# Reading a helical minibinder against RimM

The surface of RimM covered by this binder combines a patch of β-strands, the loops beside it and the protein's C-terminal tail. Leucine, isoleucine and proline side chains lie among glutamates and other polar residues. The target is ribosome maturation factor RimM from Acidobacteriota, possibly a single domain of it, and the binder is a helical miniprotein of 70 residues.

Target sequence: MKELGRANDKQGDLIAIAHVLRTQGNRGEVSAEMLTDFPDRFARLQLVQARCQDGAYRELMLEGYRFHKGRIVLKFEGIDNISAAEELIGCDIVISEQELVELPPDTFFDFDLIDCQVVTTDETVIGKVTGLQRIGGSGLLAVQDGSGRERLIPFAEEICVEIDIKAKLIRIAPPEGLLEL

Starting binder: GEEEEGKREIRRKMRALLRFVRRSKNRSLVRKIMFIQLVLLEREIEEYESAERLMEELRELRRKAEAILQ

Modelled complex:
């Protein structure tokens, strides 16, 4: 006899994408277990809802995310300290499928950027994109070289001068000293 | 130990950031990068129990960098 494996977390057009486990740091971040097979969904998200154990929904604006030790770390607008972040422990982060459909022109999904090779305009290989972070509305590519060293490269028009998703190539013109940071 | 190595690496990053700010010609882009790096450094420092000196050093770095970019 076959049982329903996933129906209890689906309600209309809402999809659970993360489950908050604990606070992270002292600036309002939370550490969460990913519930989606497509972690790149987080790159496209701004408005989400927290569905908490009491059945309440709370609208949140996602400011940024990053991967850390097999979890996803999330930062929401207005959740700026440990006490506020603690209110989210045990909540599911849910989205409407419609939140995933429309993007502005010149917008890239995280999954398009992951695994792209990053090279400079003079053909120096920097590494491969393993993820993205957002800080203050700015996107950052997490780029890992062959030795495992990670660099954070701003995903900015002035730096990422060529992006070829089909070739999995990002060409950068970093300002002097950026790669030494 | 590992804590002292981590603090030493943070200080290296602070020095690298100041050099970056001094060398760079694009003030708008440099300000954006500086802000990002200061946030990242602050997060790293806050993971240590005894971080007051490093926070003072970070504040001094910020003052120096802002003065350069005026």
């Amino acid at each position: 006899m076959k049982e329903l494996g996933r129906a209890n977390d689906k309600q209309g057009d809402l999809i659970a994408i993360a489950h908050v486990l604990r606070t992270q740091g002292n600036r309002g971040e939370v550490s969460a277990e990913m519930l989606t097979d497509f972690p790149d969904r987080f790159a496209r998200l701004q408005l989400v809802q927290a569905r908490c154990q009491d059945g309440a929904y709370r609208e949140l604006m996602l400011e940024g995310y990053r991967f850390h030790k097999g979890r996803i770390v999330l930062k929401f607008e207005g959740i700026d300290n440990i006490s506020a972040a603690e209110e989210l422990i045990g909540c599911d982060i849910v989205i409407s499928e419609q939140e995933l459909v429309e993007l502005p022109p010149d917008t890239f999904f995280d999954f398009d950027l992951i695994d792209c090779q990053v090279v400079t305009t003079d053909e120096t290989v920097i590494g491969k994109v393993t993820g993205l972070q957002r800080i203050g509305g700015s996107g950052l590519l997490a780029v890992q070289d062959g030795s495992g060293r990670e660099r954070l490269i701003p995903f900015a028009e002035e730096i990422c001068v060529e992006i070829d998703i089909k070739a999995k190539l990002i060409r950068i013109a970093p300002p002097e000293g950026l790669l030494e940071l | 130990g590992e804590e002292e190595e981590g603090k030493r690496e943070i200080r290296r990053k602070m020095r690298a950031l100041l050099r970056f700010v001094r060398r760079s010609k694009n003030r708008s882009l440099v300000r954006k990068i500086m802000f990002i790096q200061l946030v990242l450094l602050e997060r790293e420092i806050e993971e240590y129990e005894s971080a007051e000196r490093l926070m003072e050093e970070l504040r001094e770095l910020r003052r120096k960098a802002e003065a350069i970019l005026q």

All structures and outcomes described here are computed, and none has been measured.

At the start, the binder's first helix lays L17 and F20 against the target's tail, which runs from P175 to L181. Its second helix reaches from the target's E158 and I159 across to the strand residues I135, L140 and L152. Substitutions are always in the binder, and each variant is built on and compared with the reference, the best design so far.

## 1. A16W/L17I/E42P

This variant ranks lower than the starting design, which remains the reference. A16 only grazes the target's tail, whereas tryptophan lies against G177, L178 and L181 and hydrogen-bonds to the backbone of E176. However, the binder's F20 loses target E176 and G177, I17 gives up the leucine's contact with target L181, and P42 drops a salt bridge to target R27. Proline also lacks the backbone NH that a helix needs. Any of these costs could outweigh the tryptophan's gains.

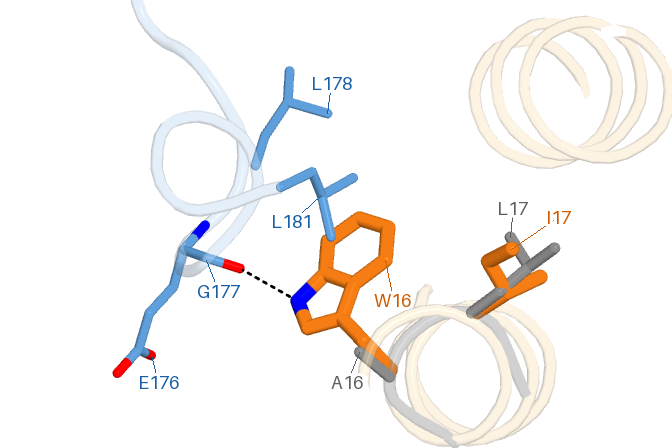
A16W and L17I near target E176, G177, L178 and L181, with the old binder laid onto the new pose, old side chains in gray, new ones in orange and target residues in blue. The close-ups each come from a single predicted structure, whose polar contacts are dashed; the discussion ignores those that don't recur across predictions.

## 2. I36T/V39A

The pair is computed to be favorable and becomes the reference. Threonine keeps the isoleucine's contact with target L140 and adds a hydrogen bond to target S138, so it suits a spot where polar and nonpolar groups meet. Alanine still reaches target I135, as valine does, and the binder's L40 gains contact with target L140. The hydrogen bond is a plausible source of the gain, but the two substitutions are not separated.

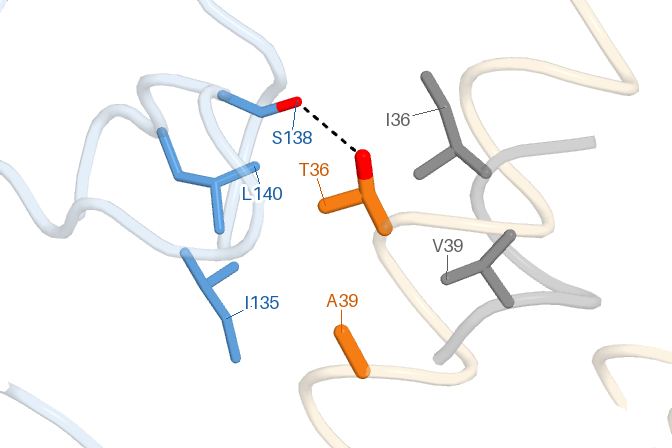
I36T and V39A with target I135, S138 and L140.

## 3. F20L/L40M

This variant is predicted to bind much more weakly. F20 spans the target's tail, while leucine keeps G177, L178 and L181 but misses P175 and E176. Methionine at 40 retains target I135 and L152 and loses L140. The hydrogen bonds from binder T36 to target S138 and from binder R43 to target Q133 also disappear. Although both substitutions look conservative, the fit appears to suffer along both helices.

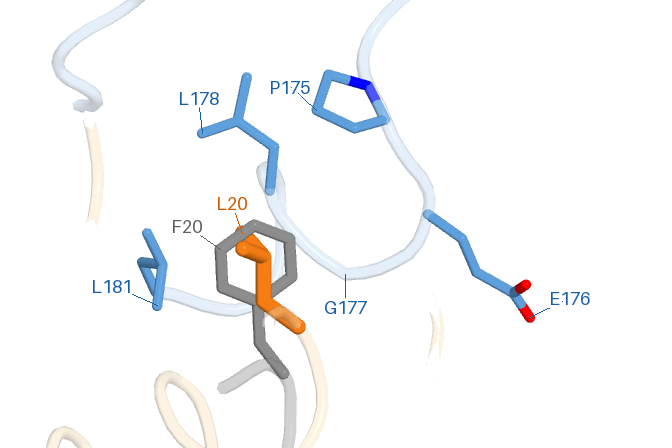
F20L beside target P175, E176, G177, L178 and L181.

## 4. Q37V/R43K/E46Q

By the score, this variant is far inferior. Valine is shorter than glutamine and only brushes target L181. Lysine keeps the arginine's charge and its contact with target I135, but not its hydrogen bond to Q133. Position 46 makes no lasting contact in either form. Elsewhere, binder F20 loses target L181 and T36 loses its hydrogen bond, so the drop may reflect several losses together.

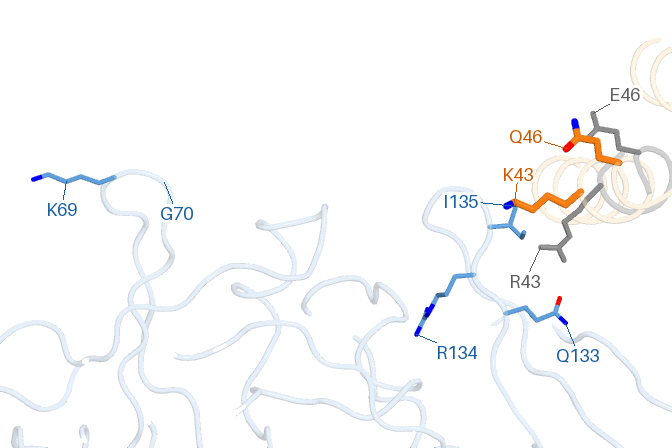
R43K and E46Q with target K69, G70, Q133, R134 and I135.

## 5. L29H

This single substitution underperforms badly in silico. Leucine rests against target E158, I159 and P175, whereas histidine engages only E158, to which it hydrogen-bonds. Nearby, binder K32 loses its salt bridge to that same glutamate, and I33 loses target I159 and P175. Histidine may be competing with the lysine, gaining a polar contact at the expense of its neighbors.

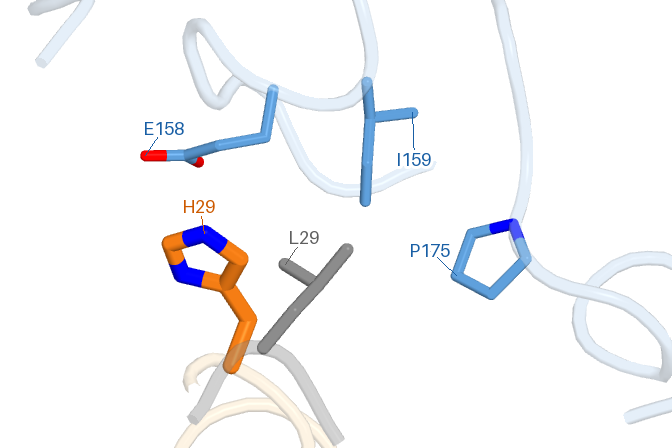
L29H with target E158, I159 and P175.

## 6. A16S/K32M/Q37G

The combination is computed to be strongly unfavorable. No reliable binding arrangement emerges, so the new contacts cannot be described. In the reference, A16 and Q37 touch target L181, and K32 pairs with target E158. Methionine cannot form that salt bridge, while glycine removes a side chain and tends to destabilize helices. These are reasonable suspects, though none is isolated.

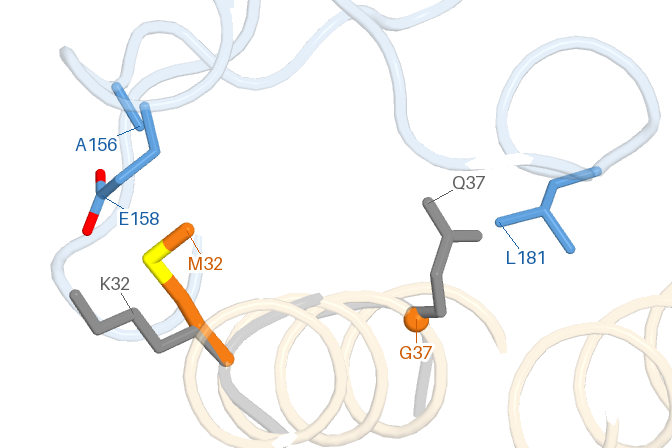
K32M and Q37G near target A156, E158 and L181, with the variant laid onto the earlier design's pose.

## 7. K32Y/L40Y/E46S

The variant ranks below the reference. Y32 trades the salt bridge to target E158 for contacts with Q98, V101, S138 and P154. Y40 keeps the leucine's partners and adds target Q133, while S46 stays clear of the target. The binder also shifts, and T36 loses its hydrogen bond. The rings touch more of the target, but apparently at the cost of specific polar pairings.

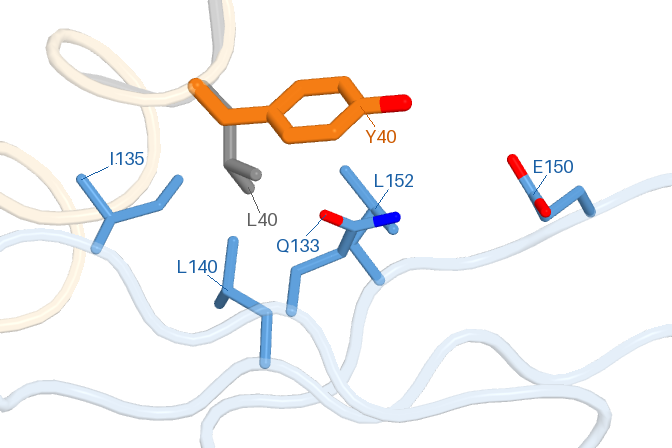
L40Y with target Q133, I135, L140, E150 and L152, the old binder laid onto the new pose.

## 8. A16G/F20L/E46D

Weaker binding is predicted for this variant. Glycine loses most of the alanine's contact with target L181, and leucine at 20 reaches only G177 and L178 of the tail. Binder I33 also loses target L178. Position 46 makes no lasting contact before or after. Thinner coverage of the tail is a likely cause, and glycine and aspartate may also weaken the helices.

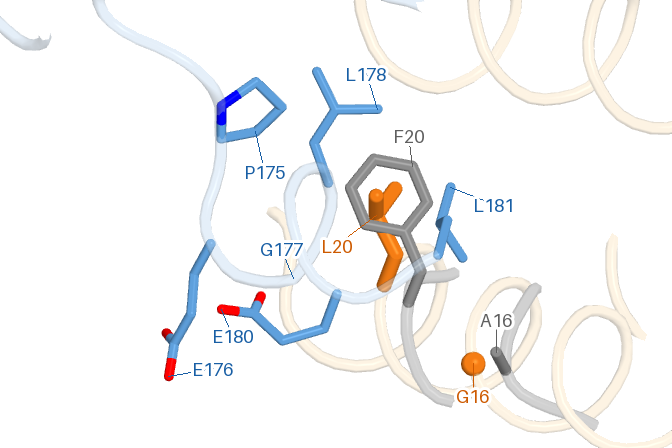
F20L and A16G with target P175, E176, G177, L178, E180 and L181.

## 9. Q37F

Q37F is predicted to bind more tightly and is carried forward as the reference. Glutamine touches only target L181. Phenylalanine keeps that contact and extends to target L140, L152 and P154, linking the tail to the strands. As the only substitution, it earns the credit. The likely reason is that a large nonpolar ring fills a hydrophobic space that glutamine, and the valine of variant 4, leave open.

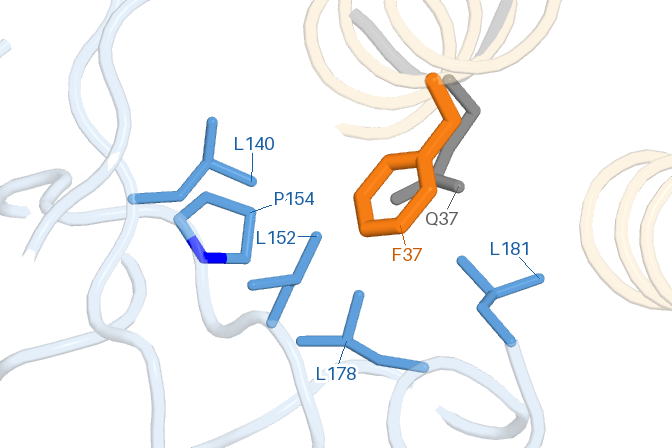
Q37F among target L140, L152, P154, L178 and L181.

## 10. F20V/L40Q

This pair ranks far lower than the new reference. Of the whole tail, valine touches only target G177. Neighboring contacts go too: binder L17 loses target L181, L29 loses P175, and I33 loses L178. Glutamine at 40 still meets target I135 and L140 and adds L152, but it puts a polar amide against hydrocarbon. Both changes plausibly contribute.

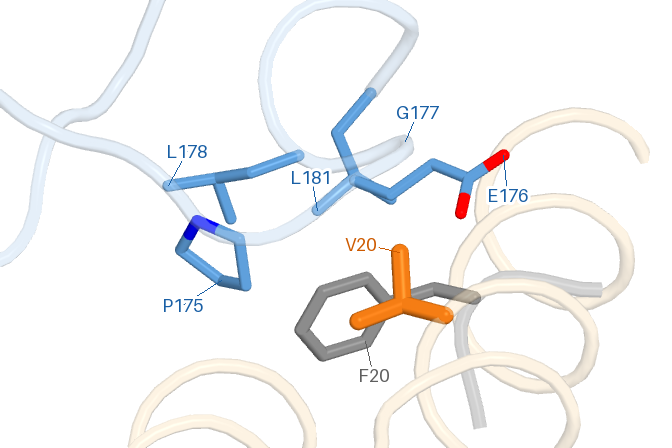
F20V with target P175, E176, G177, L178 and L181.

## 11. R12V/L17E

These substitutions are computed to be unfavorable. Neither arginine nor valine at 12 holds a persistent contact here. L17 rests on target L181, which glutamate scarcely reaches. Replacing that hydrophobic contact with a negative charge near an acidic tail may explain the result, although an effect of losing the arginine cannot be excluded.

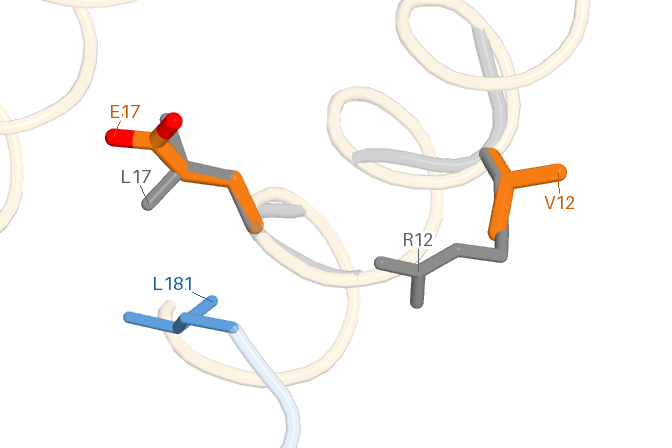
L17E and R12V with target L181, the old binder laid onto the new pose.

## 12. L29Q/V30T/K32R

This variant outperforms the reference in silico and replaces it. Glutamine keeps the leucine's contact with target P175 but gives up E158 and I159. Position 30 has no regular target partner in either form. Arginine preserves the salt bridge to target E158, and binder R12 gains a hydrogen bond to the backbone of target E180.

The contacts do not clearly explain the gain, since the same R12 bond appears in variants 3, 5 and 8, which rank lower. The contrast with L29H does suggest that a polar residue at 29 is tolerated when the neighboring salt bridge survives.

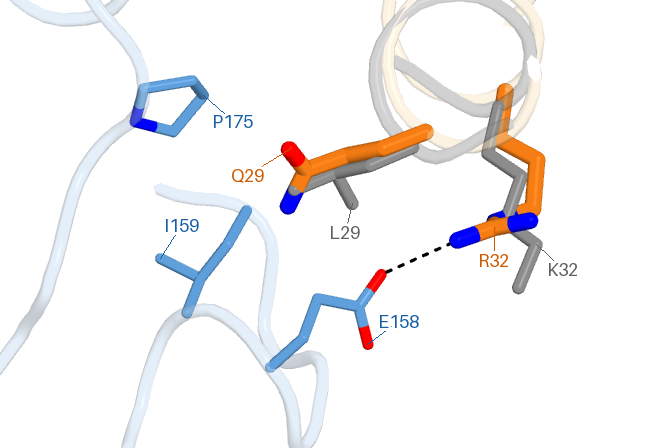
L29Q and K32R with target E158, I159 and P175.

## 13. F20Y/R32Y/I33V

The three substitutions give a design that is markedly inferior by the score. Y20 touches the same tail residues as phenylalanine, and V33 keeps target L178. The clearest change is at 32, where tyrosine lies against target S138 and A156 and the salt bridge to E158 is gone. That loss echoes variant 7, though the added hydroxyl at 20 or the smaller side chain at 33 could also be costly.

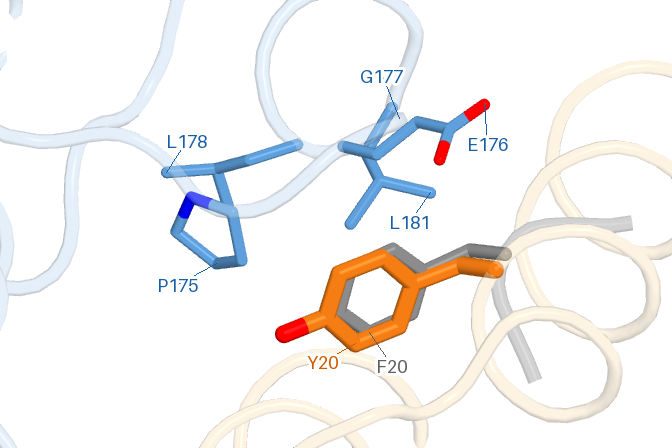
F20Y with target P175, E176, G177, L178 and L181.

## 14. F20V/L40W

Much weaker binding is predicted. Valine again reaches only target G177. Tryptophan keeps the leucine's contacts with target I135 and L140, adds L152 and hydrogen-bonds to Q133, but binder T36 loses its bond to target S138. Whatever the larger ring offers, it does not appear to offset these losses.

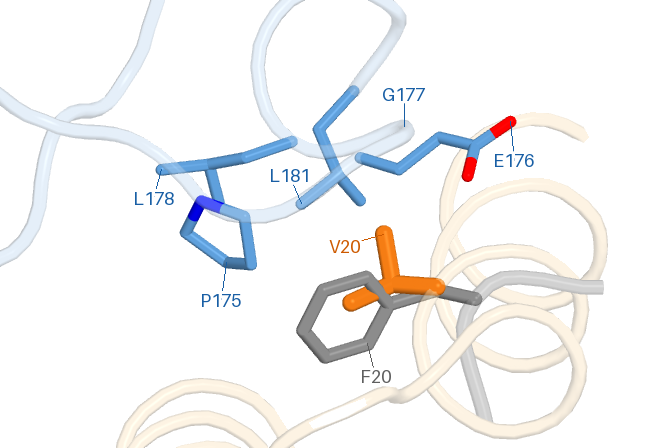
F20V against target P175, E176, G177, L178 and L181.

## 15. R23K

R23K ranks about level with the reference, which is retained. Lysine keeps the arginine's contact with target E176 but loses the salt bridge to E180. That bridge therefore seems to contribute little, as is common for ion pairs exposed to water.

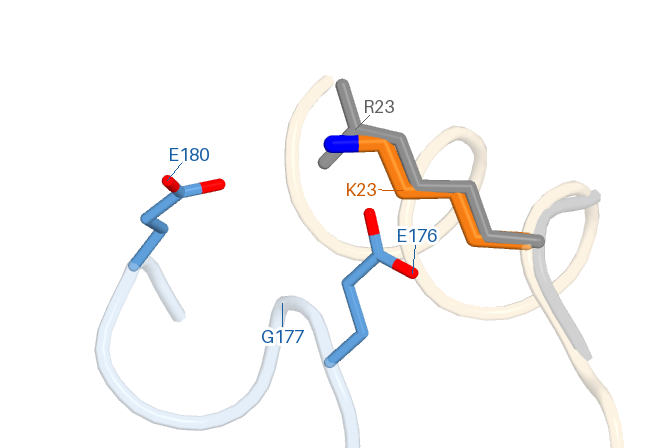
R23K with target E176, G177 and E180.

## 16. R12I/A16Y

This pair underperforms by a wide margin in silico. Isoleucine removes the arginine's hydrogen bond to the backbone of target E180, along with its like-charge approach to target R149. Despite its size, tyrosine only skims target E180 and L181, whereas alanine sits against L181. Binder R23 loses its contacts, and R19 pairs with target E180 instead. The first helix appears to fit the tail less well, though the blame cannot be divided.

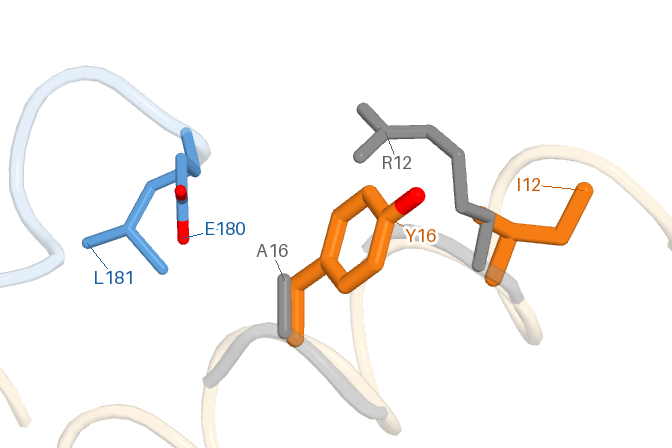
A16Y and R12I with target E180 and L181.

## 17. R23K/L40E

The combination is computed to be highly unfavorable. K23 makes no sustained contact. Glutamate at 40 takes the leucine's place against target I135 and L140 and also meets L152, while binder T36 loses its hydrogen bond. Because R23K alone is neutral on this same reference, L40E is the probable cause. Removing a carboxylate from water is costly when its new neighbors are hydrocarbons.

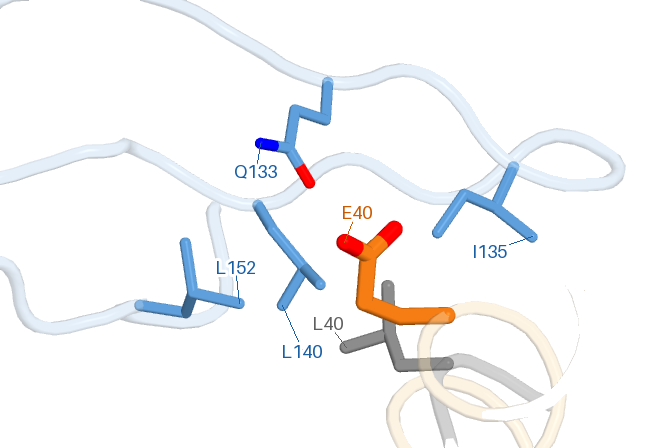
L40E with target Q133, I135, L140 and L152.

## The final design and what RimM asks of a binder

The best design is variant 12, which carries L29Q/V30T/K32R/I36T/Q37F/V39A. It ranks far higher than the start, and its interface is predicted with confidence.

Final binder: GEEEEGKREIRRKMRALLRFVRRSKNRSQTRRIMFTFLALLEREIEEYESAERLMEELRELRRKAEAILQ

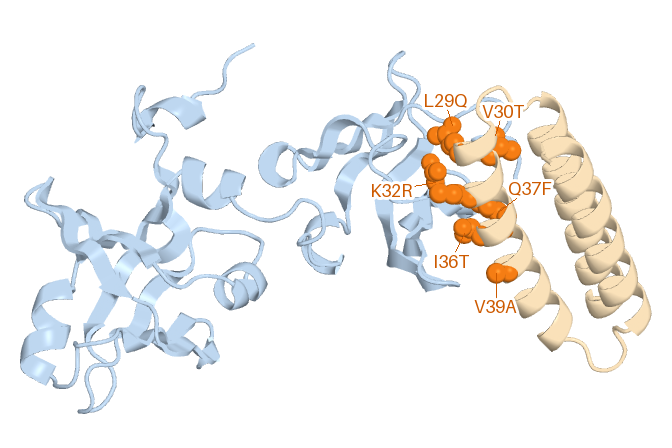
The whole final complex, with the target in pale blue, the binder in pale orange and side chains that differ from the start as orange spheres.

The predictions favor a hydrophobic center built from binder F20 along the target's tail, F37 between target L140, L152 and L181, and L40 against target I135 and L140. Evidence is most direct for F37. Every variant that replaces F20 or L40 ranks lower, though each includes other changes. Around this center, the favored design keeps a small A16 and a nonpolar L17 against target L181, I33 against L178, and A39 against I135.

At the edges, the predictions favor lysine or arginine at 32 for target E158, threonine at 36 for target S138, and arginine at 43 for target Q133. Position 23 accepts either lysine or arginine, and 29 accepts leucine or, in the final combination, glutamine.

They disfavor histidine at 29 and a negative charge at 40. Variants that shrink 20 or 37, put large rings at 16, or remove the positive charge at 32 also fare poorly. Across these models, an added contact seldom pays when it displaces the pairings around it.